# Designing a minibinder for a ribonuclease P protein

A tyrosine stands out from a beta strand in our binding site, offering both an aromatic ring to lean on and a hydroxyl for hydrogen bonding. It belongs to the target, the ribonuclease P protein component from Veillonellaceae.

Here is the target: MYELTKEQRLCKNHEYQLVYRRGKSYVNRRVVLYVLPRSPKQPTRIGFVTGKKIGCAVERNRCRRLMKEVYRLHQFELRDGFDLVLIGRSSLKYAGYKDAEHSILQLFRHARVLKKK

And here is our 66-residue starting binder: MVAGMSDAELERAAAEIVRRQSAGSADENRELARSFVRYAAKYRQRVPPQQSFNRFLLYEFGVDLN

The two are predicted to dock like this:
């Protein structure tokens, strides 16, 4: 099991605010990714967010879990040294795992946060 | 800063940001750029265009900034 530890999570509001303010955003129809470069010696950390426009609390929670699951299974493909925030857009609520995976990996490639082979 | 940009400058900045940072179709990217221009022209924030775009995405998707 690829569990996400506390050290891999953005936990504090000011950490999210810094990423939004100083990071670079990437977007497709299902998700938004904010990327803030940090020291390459630090592990990459991630936060998962859904806005109220996505739907009700149950739908938002499902979308958050879906993004977490995609990240959990792909976390070892990411380079160290980033603070990331993934934000689910409204179309994510209709996505299965494969669709969410495609959309999230597309942004990881676009933002160049993946390890090279 | 967005506050001091002409409409033409804003449209060029929006197109460049979207080209670099949006992975949508050409139509989706065009619509996103137009939406950002409307937002930026409406609020004319005293921030660089990149930071305005970051705020626009949070605004557009209803993310609470509290």
């Amino acid at each position: 099991m690829y569990e996400l530890t506390k050290e891999q999570r953005l936990c504090k509001n000011h950490e999210y605010q810094l990423v939004y303010r100083r990071g670079k955003s990437y977007v497709n129809r299902r998700v938004v990714l904010y990327v803030l470069p940090r020291s390459p010696k630090q592990p990459t950390r991630i936060g998962f967010v859904t806005g109220k426009k996505i739907g009700c609390a149950v739908e938002r929670n499902r979308c958050r879990r879906l993004m977490k699951e995609v990240y959990r299974l792909h976390q070892f493909e990411l380079r160290d040294g980033f603070d990331l925030v993934l934000i689910g857009r409204s179309s994510l609520k209709y996505a299965g795992y494969k669709d969410a995976e495609h959309s999230i990996l597309q942004l990881f490639r676009h933002a160049r946060v993946l390890k090279k082979k | 800063m967005v506050a001091g940009m002409s409409d033409a400058e804003l449209e060029r900045a929006a197109a460049e940001i979207v080209r670099r940072q949006s992975a949508g179709s050409a139509d989706e990217n065009r619509e996103l750029a137009r939406s950002f221009v409307r937002y930026a022209a409406k609020y004319r924030q005293r921030v660089p265009p990149q930071q305005s775009f970051n705020r626009f995405l949070l605004y557009e998707f209803g993310v609470d900034l509290n």

Nothing here is measured in a lab: the structures are predicted, and each outcome is a model's judgement of the interface.

That tyrosine is the target's Tyr34, and the binder's third helix meets it with Asn54 and Leu58. The binder's Gln21 and Ala23 pair their backbones with target Val27, while its tail runs past target Lys52, Tyr20 and Asn13. Each step makes substitutions in the best design so far, which we call the parent.

## The third helix and the tail

We begin with glutamate in place of Phe53, in the third helix, and isoleucine in place of Gly62, just beyond it. The variant underperforms badly in silico, with no reliable pose. Phe53 only grazes target Ser25 in the parent, but Gly62 bonds to the backbone of target Lys52, an arrangement that a branched residue may strain.

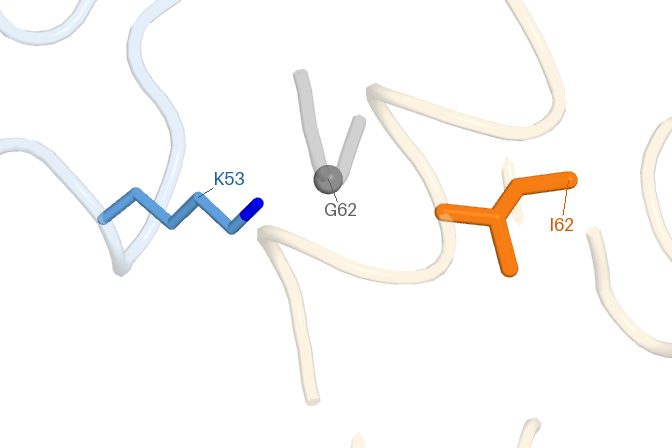
Isoleucine in place of Gly62 near target Lys53, with the old side chain gray, the new one orange and target residues blue. In every panel, a dashed line is a polar contact in that particular model; the text goes by what most predictions agree on, which may be fewer bonds.

Next come two tail substitutions, glutamine in place of Asp64 and methionine in place of Asn66. The modelled interface improves, and this becomes the parent. The contacts don't explain why: position 64 has no lasting partner either way, position 66 trades a backbone hydrogen bond to target Asn13 for a glancing touch, and binder Leu65 loses its bond to target Gln17.

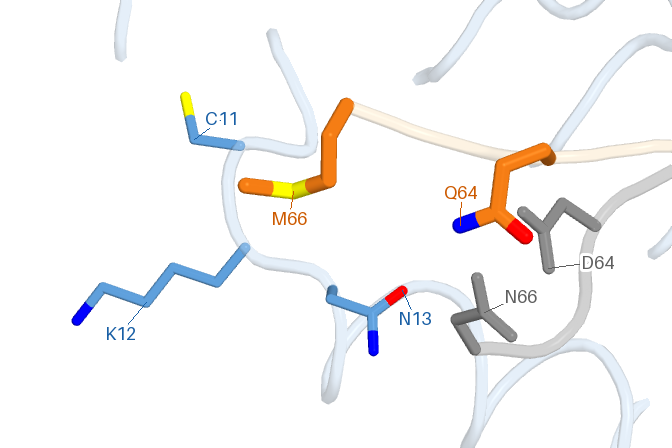
Methionine in place of Asn66 and glutamine in place of Asp64, with target Cys11, Lys12 and Asn13.

## The face against the target's strands

Now we put leucine in place of Gly24, in the loop after the first helix, and asparagine in place of Leu57, in the third. A much weaker binder is expected, and the model cannot settle on a placement. In the parent, Gly24 brushes target Val27, and Leu57 lightly touches target Ser25, Val32 and Tyr34. A polar amide may suit that largely hydrophobic spot poorly.

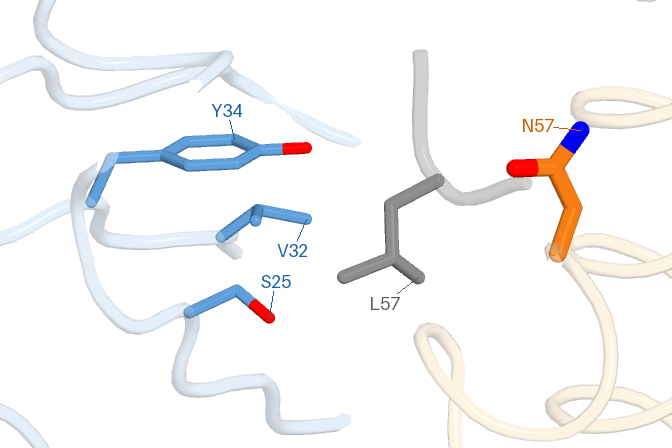
Asparagine in place of Leu57, with target Ser25, Val32 and Tyr34.

This step pairs asparagine in place of Leu57 with glutamate in place of Arg20, in the first helix. The modelled interface deteriorates sharply, leaving no trustworthy pose. The parent's Arg20 bonds to target His110 through its backbone, which glutamate could also supply, so suspicion falls on the recurring asparagine.

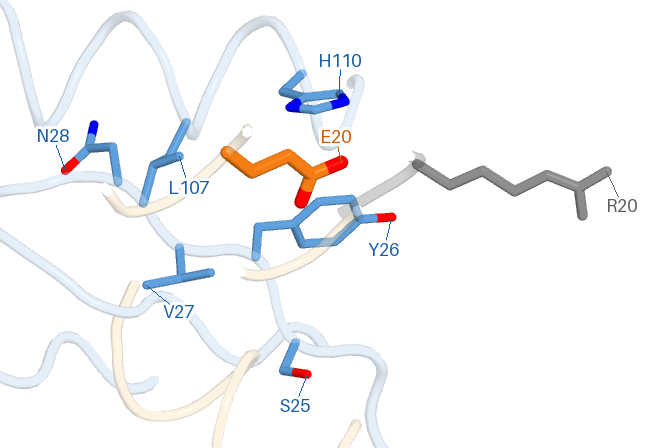
Glutamate in place of Arg20, with target residues including Tyr26, Leu107 and His110.

What about serine in place of Leu57 and glutamine in place of Phe61? The pair falls far below the parent in silico and has no dependable placement. Phe61 normally rests against target Val32 and Arg89. Making neighbouring helical turns polar probably strips away a hydrophobic patch, though we cannot apportion the blame.

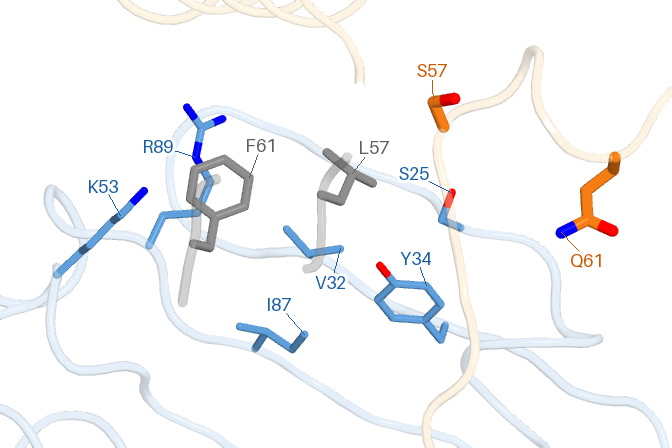
Glutamine in place of Phe61 and serine in place of Leu57, with target residues including Val32, Tyr34 and Arg89.

We then try tyrosine in place of both Leu58 and Gly62. Predicted binding is far weaker, and the pose is uncertain. The parent's Leu58 nestles against target Tyr20 and Tyr34, while its Gly62 bonds to the backbones of target Gly51 and Lys52. Either new ring could be hard to accommodate.

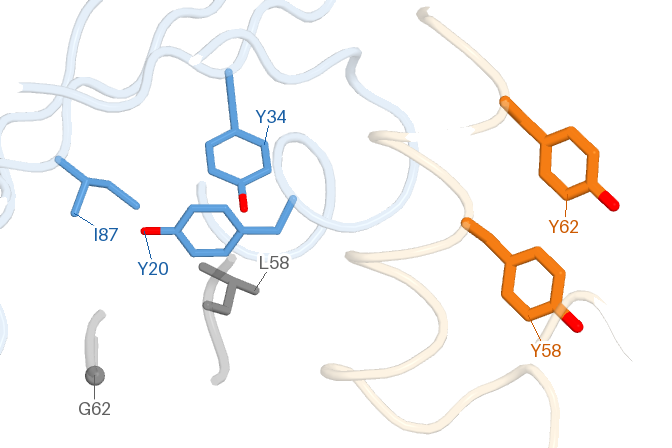
Tyrosine in place of Gly62 and Leu58, with target Tyr20, Tyr34 and Ile87.

## The loop after the first helix, and the third helix's flank

Here we have leucine in place of Gly24 and, in the third helix, glutamate in place of Gln51 and leucine in place of Arg55. Together they outperform the parent in silico, and all are carried forward. Leu24 reaches target Asn28 and Arg29, although binder Ala23 loses contact with target Gln106. Glu51 turns a faint touch on target Arg21 into a salt bridge, and Leu55 leans on that same arginine, where Arg55 had no stable partner. Better charge matching plausibly helps. Leu24's presence here also points to Asn57 as the earlier problem.

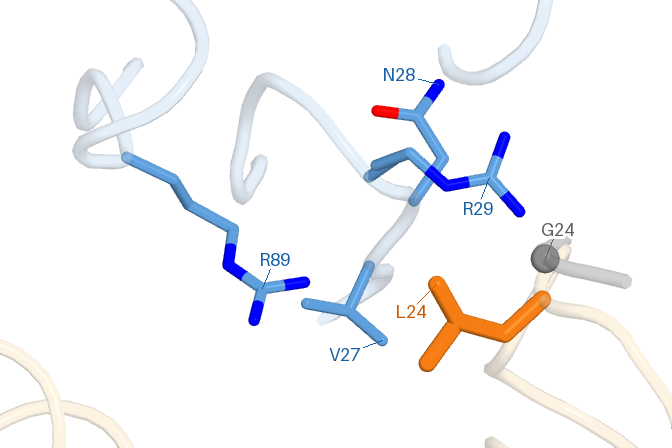
Leucine in place of Gly24, with target Val27, Asn28, Arg29 and Arg89.

With isoleucine in place of Leu24 and proline in place of Glu60, the modelled interface deteriorates severely. No convincing pose remains. The parent's Leu24 lies against target Asn28 and Arg29, and the backbone of its Glu60 bonds to target Lys53. Proline may distort the third helix, though isoleucine's branching could also disturb the loop.

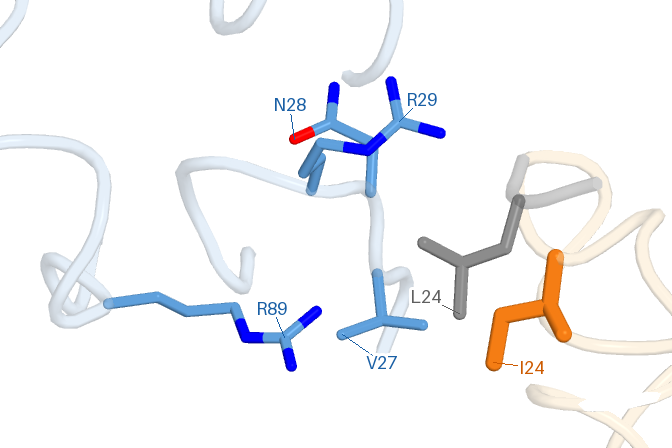
Isoleucine in place of Leu24, with target Val27, Asn28, Arg29 and Arg89.

Now take glutamate in place of Ala23, in the loop, and isoleucine in place of Leu65, in the tail. This is expected to be a stronger binder, and we adopt it. Glu23 keeps the backbone pairing with target Val27, while its longer side chain lies along target Asn28, Gln106 and His110 and hydrogen-bonds to the histidine. Ile65 meets target Gln17 and Tyr20 just as leucine does, so glutamate is the likelier contributor.

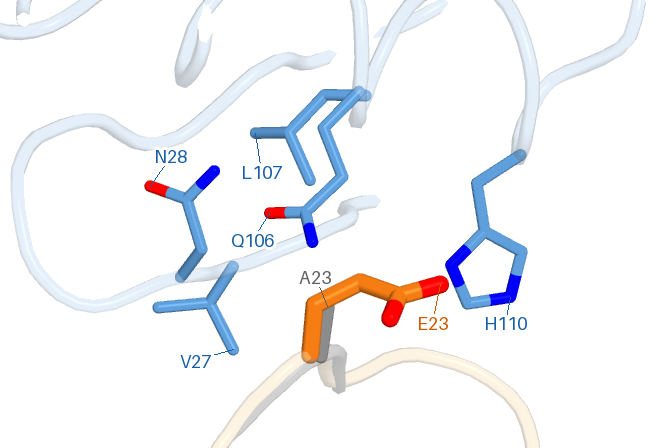
Glutamate in place of Ala23, with target residues including Asn28, Gln106 and His110.

## The periphery and the chain ends

Near the amino terminus, we put aspartate in place of Gly4 and glutamate in place of Asp7. The prediction is essentially unchanged, so the parent stays. Neither position engages the target consistently, before or after.

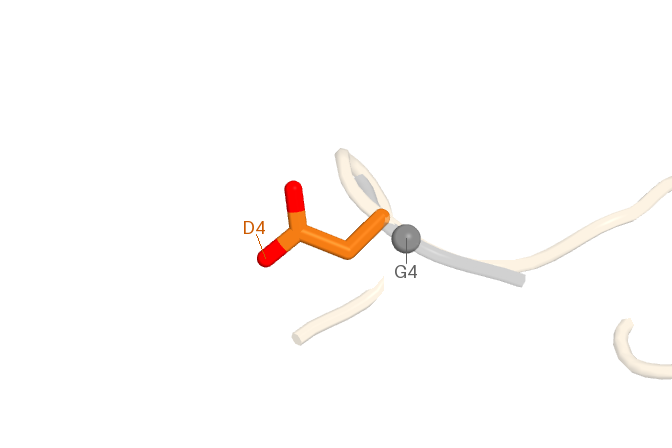
Aspartate in place of Gly4, with no target residue near enough to draw.

Next are valine in place of Ala41 and lysine in place of Tyr43, both in the second helix, plus glutamine in place of Met66. The variant underperforms heavily in silico and cannot be placed reliably. Of the three parent residues, only Met66 holds the target, through a backbone bond to Asn13. The helix substitutions might instead upset the binder's own fold.

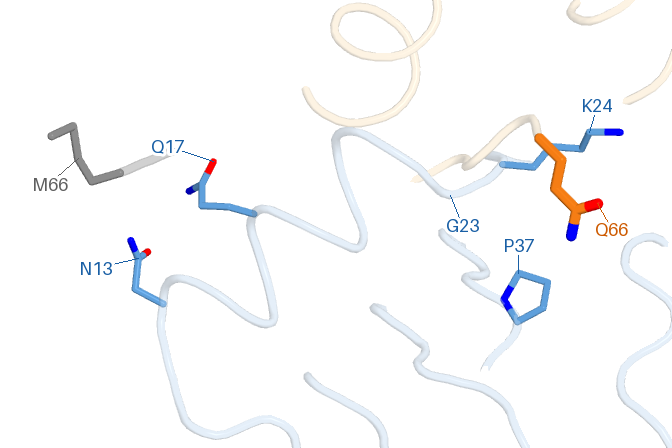
Glutamine in place of Met66, with target residues including Asn13 and Gln17.

Glutamine in place of Met66 returns, now with glutamate in place of Arg20. The modelled interface holds level, and we keep the parent. Glu20 retains the backbone bond to target His110 and removes a like-charge encounter with target Lys24. Gln66 rests on target Asn13 without the backbone bond. Both seem tolerated, which suggests that their earlier companions cause those collapses.

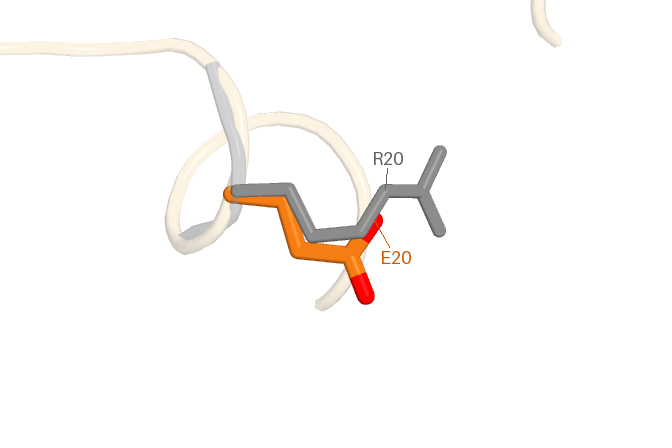
Glutamate in place of Arg20, with no target residue within drawing range.

## The hydrophobic centre

Consider lysine in place of Ser25, in the binder's loop, and phenylalanine in place of Leu58. In silico it is about a tie, so neither is kept. Binder position 25 stays unengaged. Phe58 still leans on target Tyr20, but meets target Tyr34 through a backbone bond. Binder Leu57 gains contact with target Val32, while binder Val63 leaves target Val49 and Ile87 and takes over Gly62's bond to target Lys52. These shifts may cancel out.

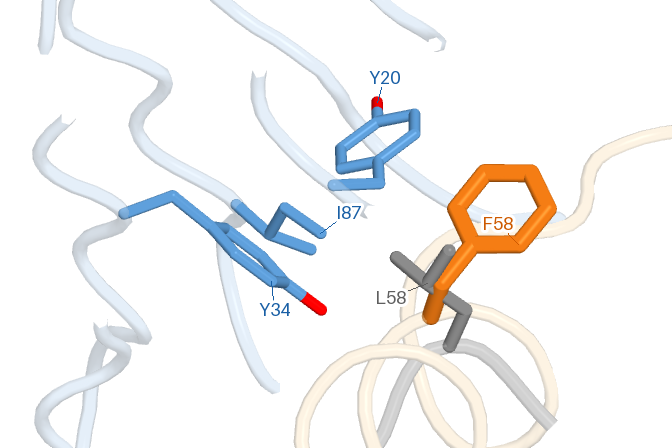
Phenylalanine in place of Leu58, with target Tyr20, Tyr34 and Ile87.

On the same helix, we try tyrosine in place of Leu57 and tryptophan in place of Phe61. Expected binding drops steeply, with no credible pose. Both parent residues sit by target Val32, where larger rings may not fit. Every variant replacing Leu57 has fared badly, though always with another substitution alongside.

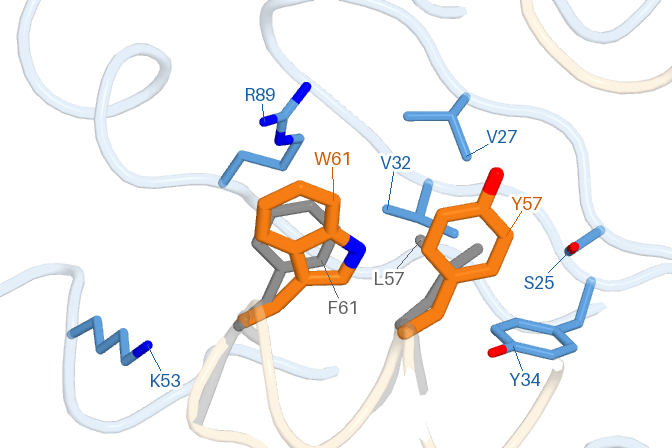
Tryptophan in place of Phe61 and tyrosine in place of Leu57, with target residues including Val32, Tyr34 and Arg89.

## The loop along the target's Val27

This step brings phenylalanine in place of Glu23, tyrosine in place of Leu24 and leucine in place of Met66. The modelled interface deteriorates greatly. Yet Phe23 lies against target Tyr26, Leu107 and His110, and Tyr24 hydrogen-bonds to target Asn28 and Arg89. The losses may matter more: binder positions 20 and 23 no longer bond to target His110, Gly62 releases target Lys52, and position 66 gives up target Asn13 and merely skims Gln17.

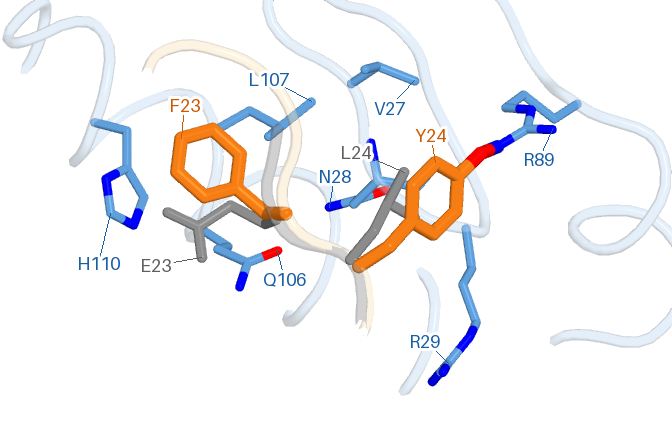
Phenylalanine in place of Glu23 and tyrosine in place of Leu24, with target residues including Asn28, Arg89 and His110.

Aspartate in place of Glu23 comes with lysine in place of Glu51. We expect a weaker binder. The shorter Asp23 still bonds to target His110 but no longer reaches target Asn28. Lys51 sets a positive charge beside target Arg21, a likely penalty where the parent has a salt bridge. Binder Ile65 also slips off target Tyr20.

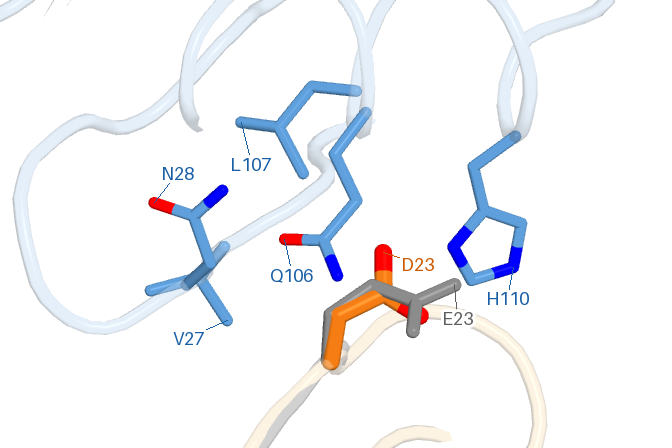
Aspartate in place of Glu23, with target residues including Asn28, Gln106 and His110.

Suppose we restore the starting loop, with alanine in place of Glu23 and glycine in place of Leu24. That underperforms in silico. Position 23 keeps target Val27 and Gln106, but the pair loses its hold on target Asn28, Arg29 and His110. Binder Glu28's salt bridge to target Arg29 goes too, as does Ile65's contact with target Tyr20. Taken together, the two larger side chains appear to earn their place.

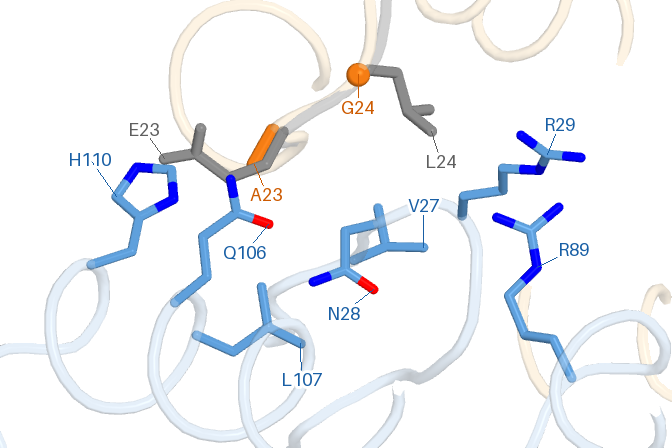
Alanine in place of Glu23 and glycine in place of Leu24, with target residues including Asn28, Arg29 and His110.

Now we combine aspartate in place of Ser22, glutamine in place of Leu24 and phenylalanine in place of Leu58. Far weaker binding is predicted, and the placement is unresolved. The parent's Ser22 only brushes target Val27 and His110, while its Leu24 covers target Asn28 and Arg29. Since Phe58 is tolerated in another variant, the polar loop substitutions are the likelier cause.

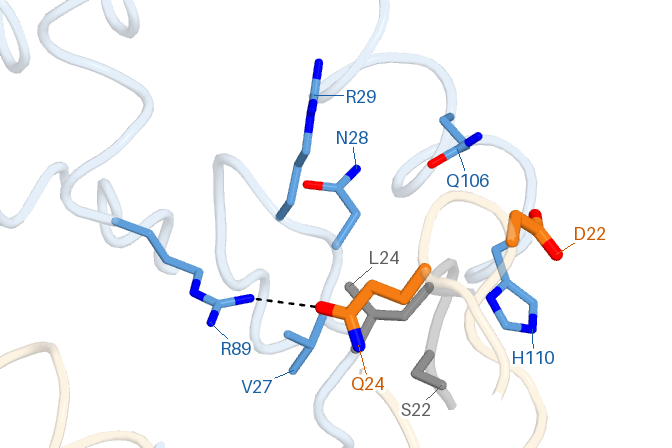
Glutamine in place of Leu24 and aspartate in place of Ser22, with target residues including Val27, Arg29 and His110.

## The whole interface

Our best design comes from the step that introduces Glu23 and Ile65, and it also carries Leu24, Glu51, Leu55, Gln64 and Met66. It far outperforms the start in silico, with a confidently predicted interface.

Its sequence is: MVAGMSDAELERAAAEIVRRQSELSADENRELARSFVRYAAKYRQRVPPQESFNLFLLYEFGVQIM

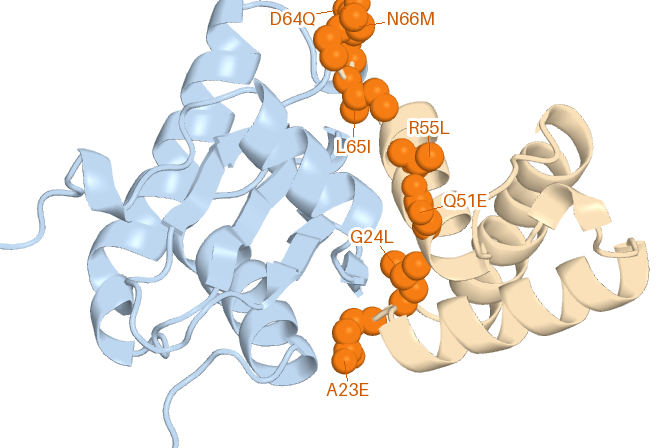
The final complex, with the target pale blue, the binder pale orange and side chains that differ from the start as orange spheres.

So what does this target want? The predictions favor backbone pairing with target Val27 through binder positions 21 and 23, with Asn54 hydrogen-bonding around target Ser25 and Tyr34, although Gln21 and Asn54 are never varied. At the centre, they favor the binder's hydrophobic Leu57, Leu58, Phe61 and Val63, with phenylalanine tolerated at 58, and glycine at 62 beside target Lys52.

At the rim, they favor glutamate at 23 to reach target His110, leucine at 24 against target Asn28 and Arg29, and glutamate at 51 with leucine at 55 around target Arg21. Because the substitutions come in groups, the cautions are inferences: avoid polar residues or larger rings at binder positions 57 and 61, bulk at 62, proline at 60, paired aromatics at 23 and 24, and a positive charge facing the target's Arg21.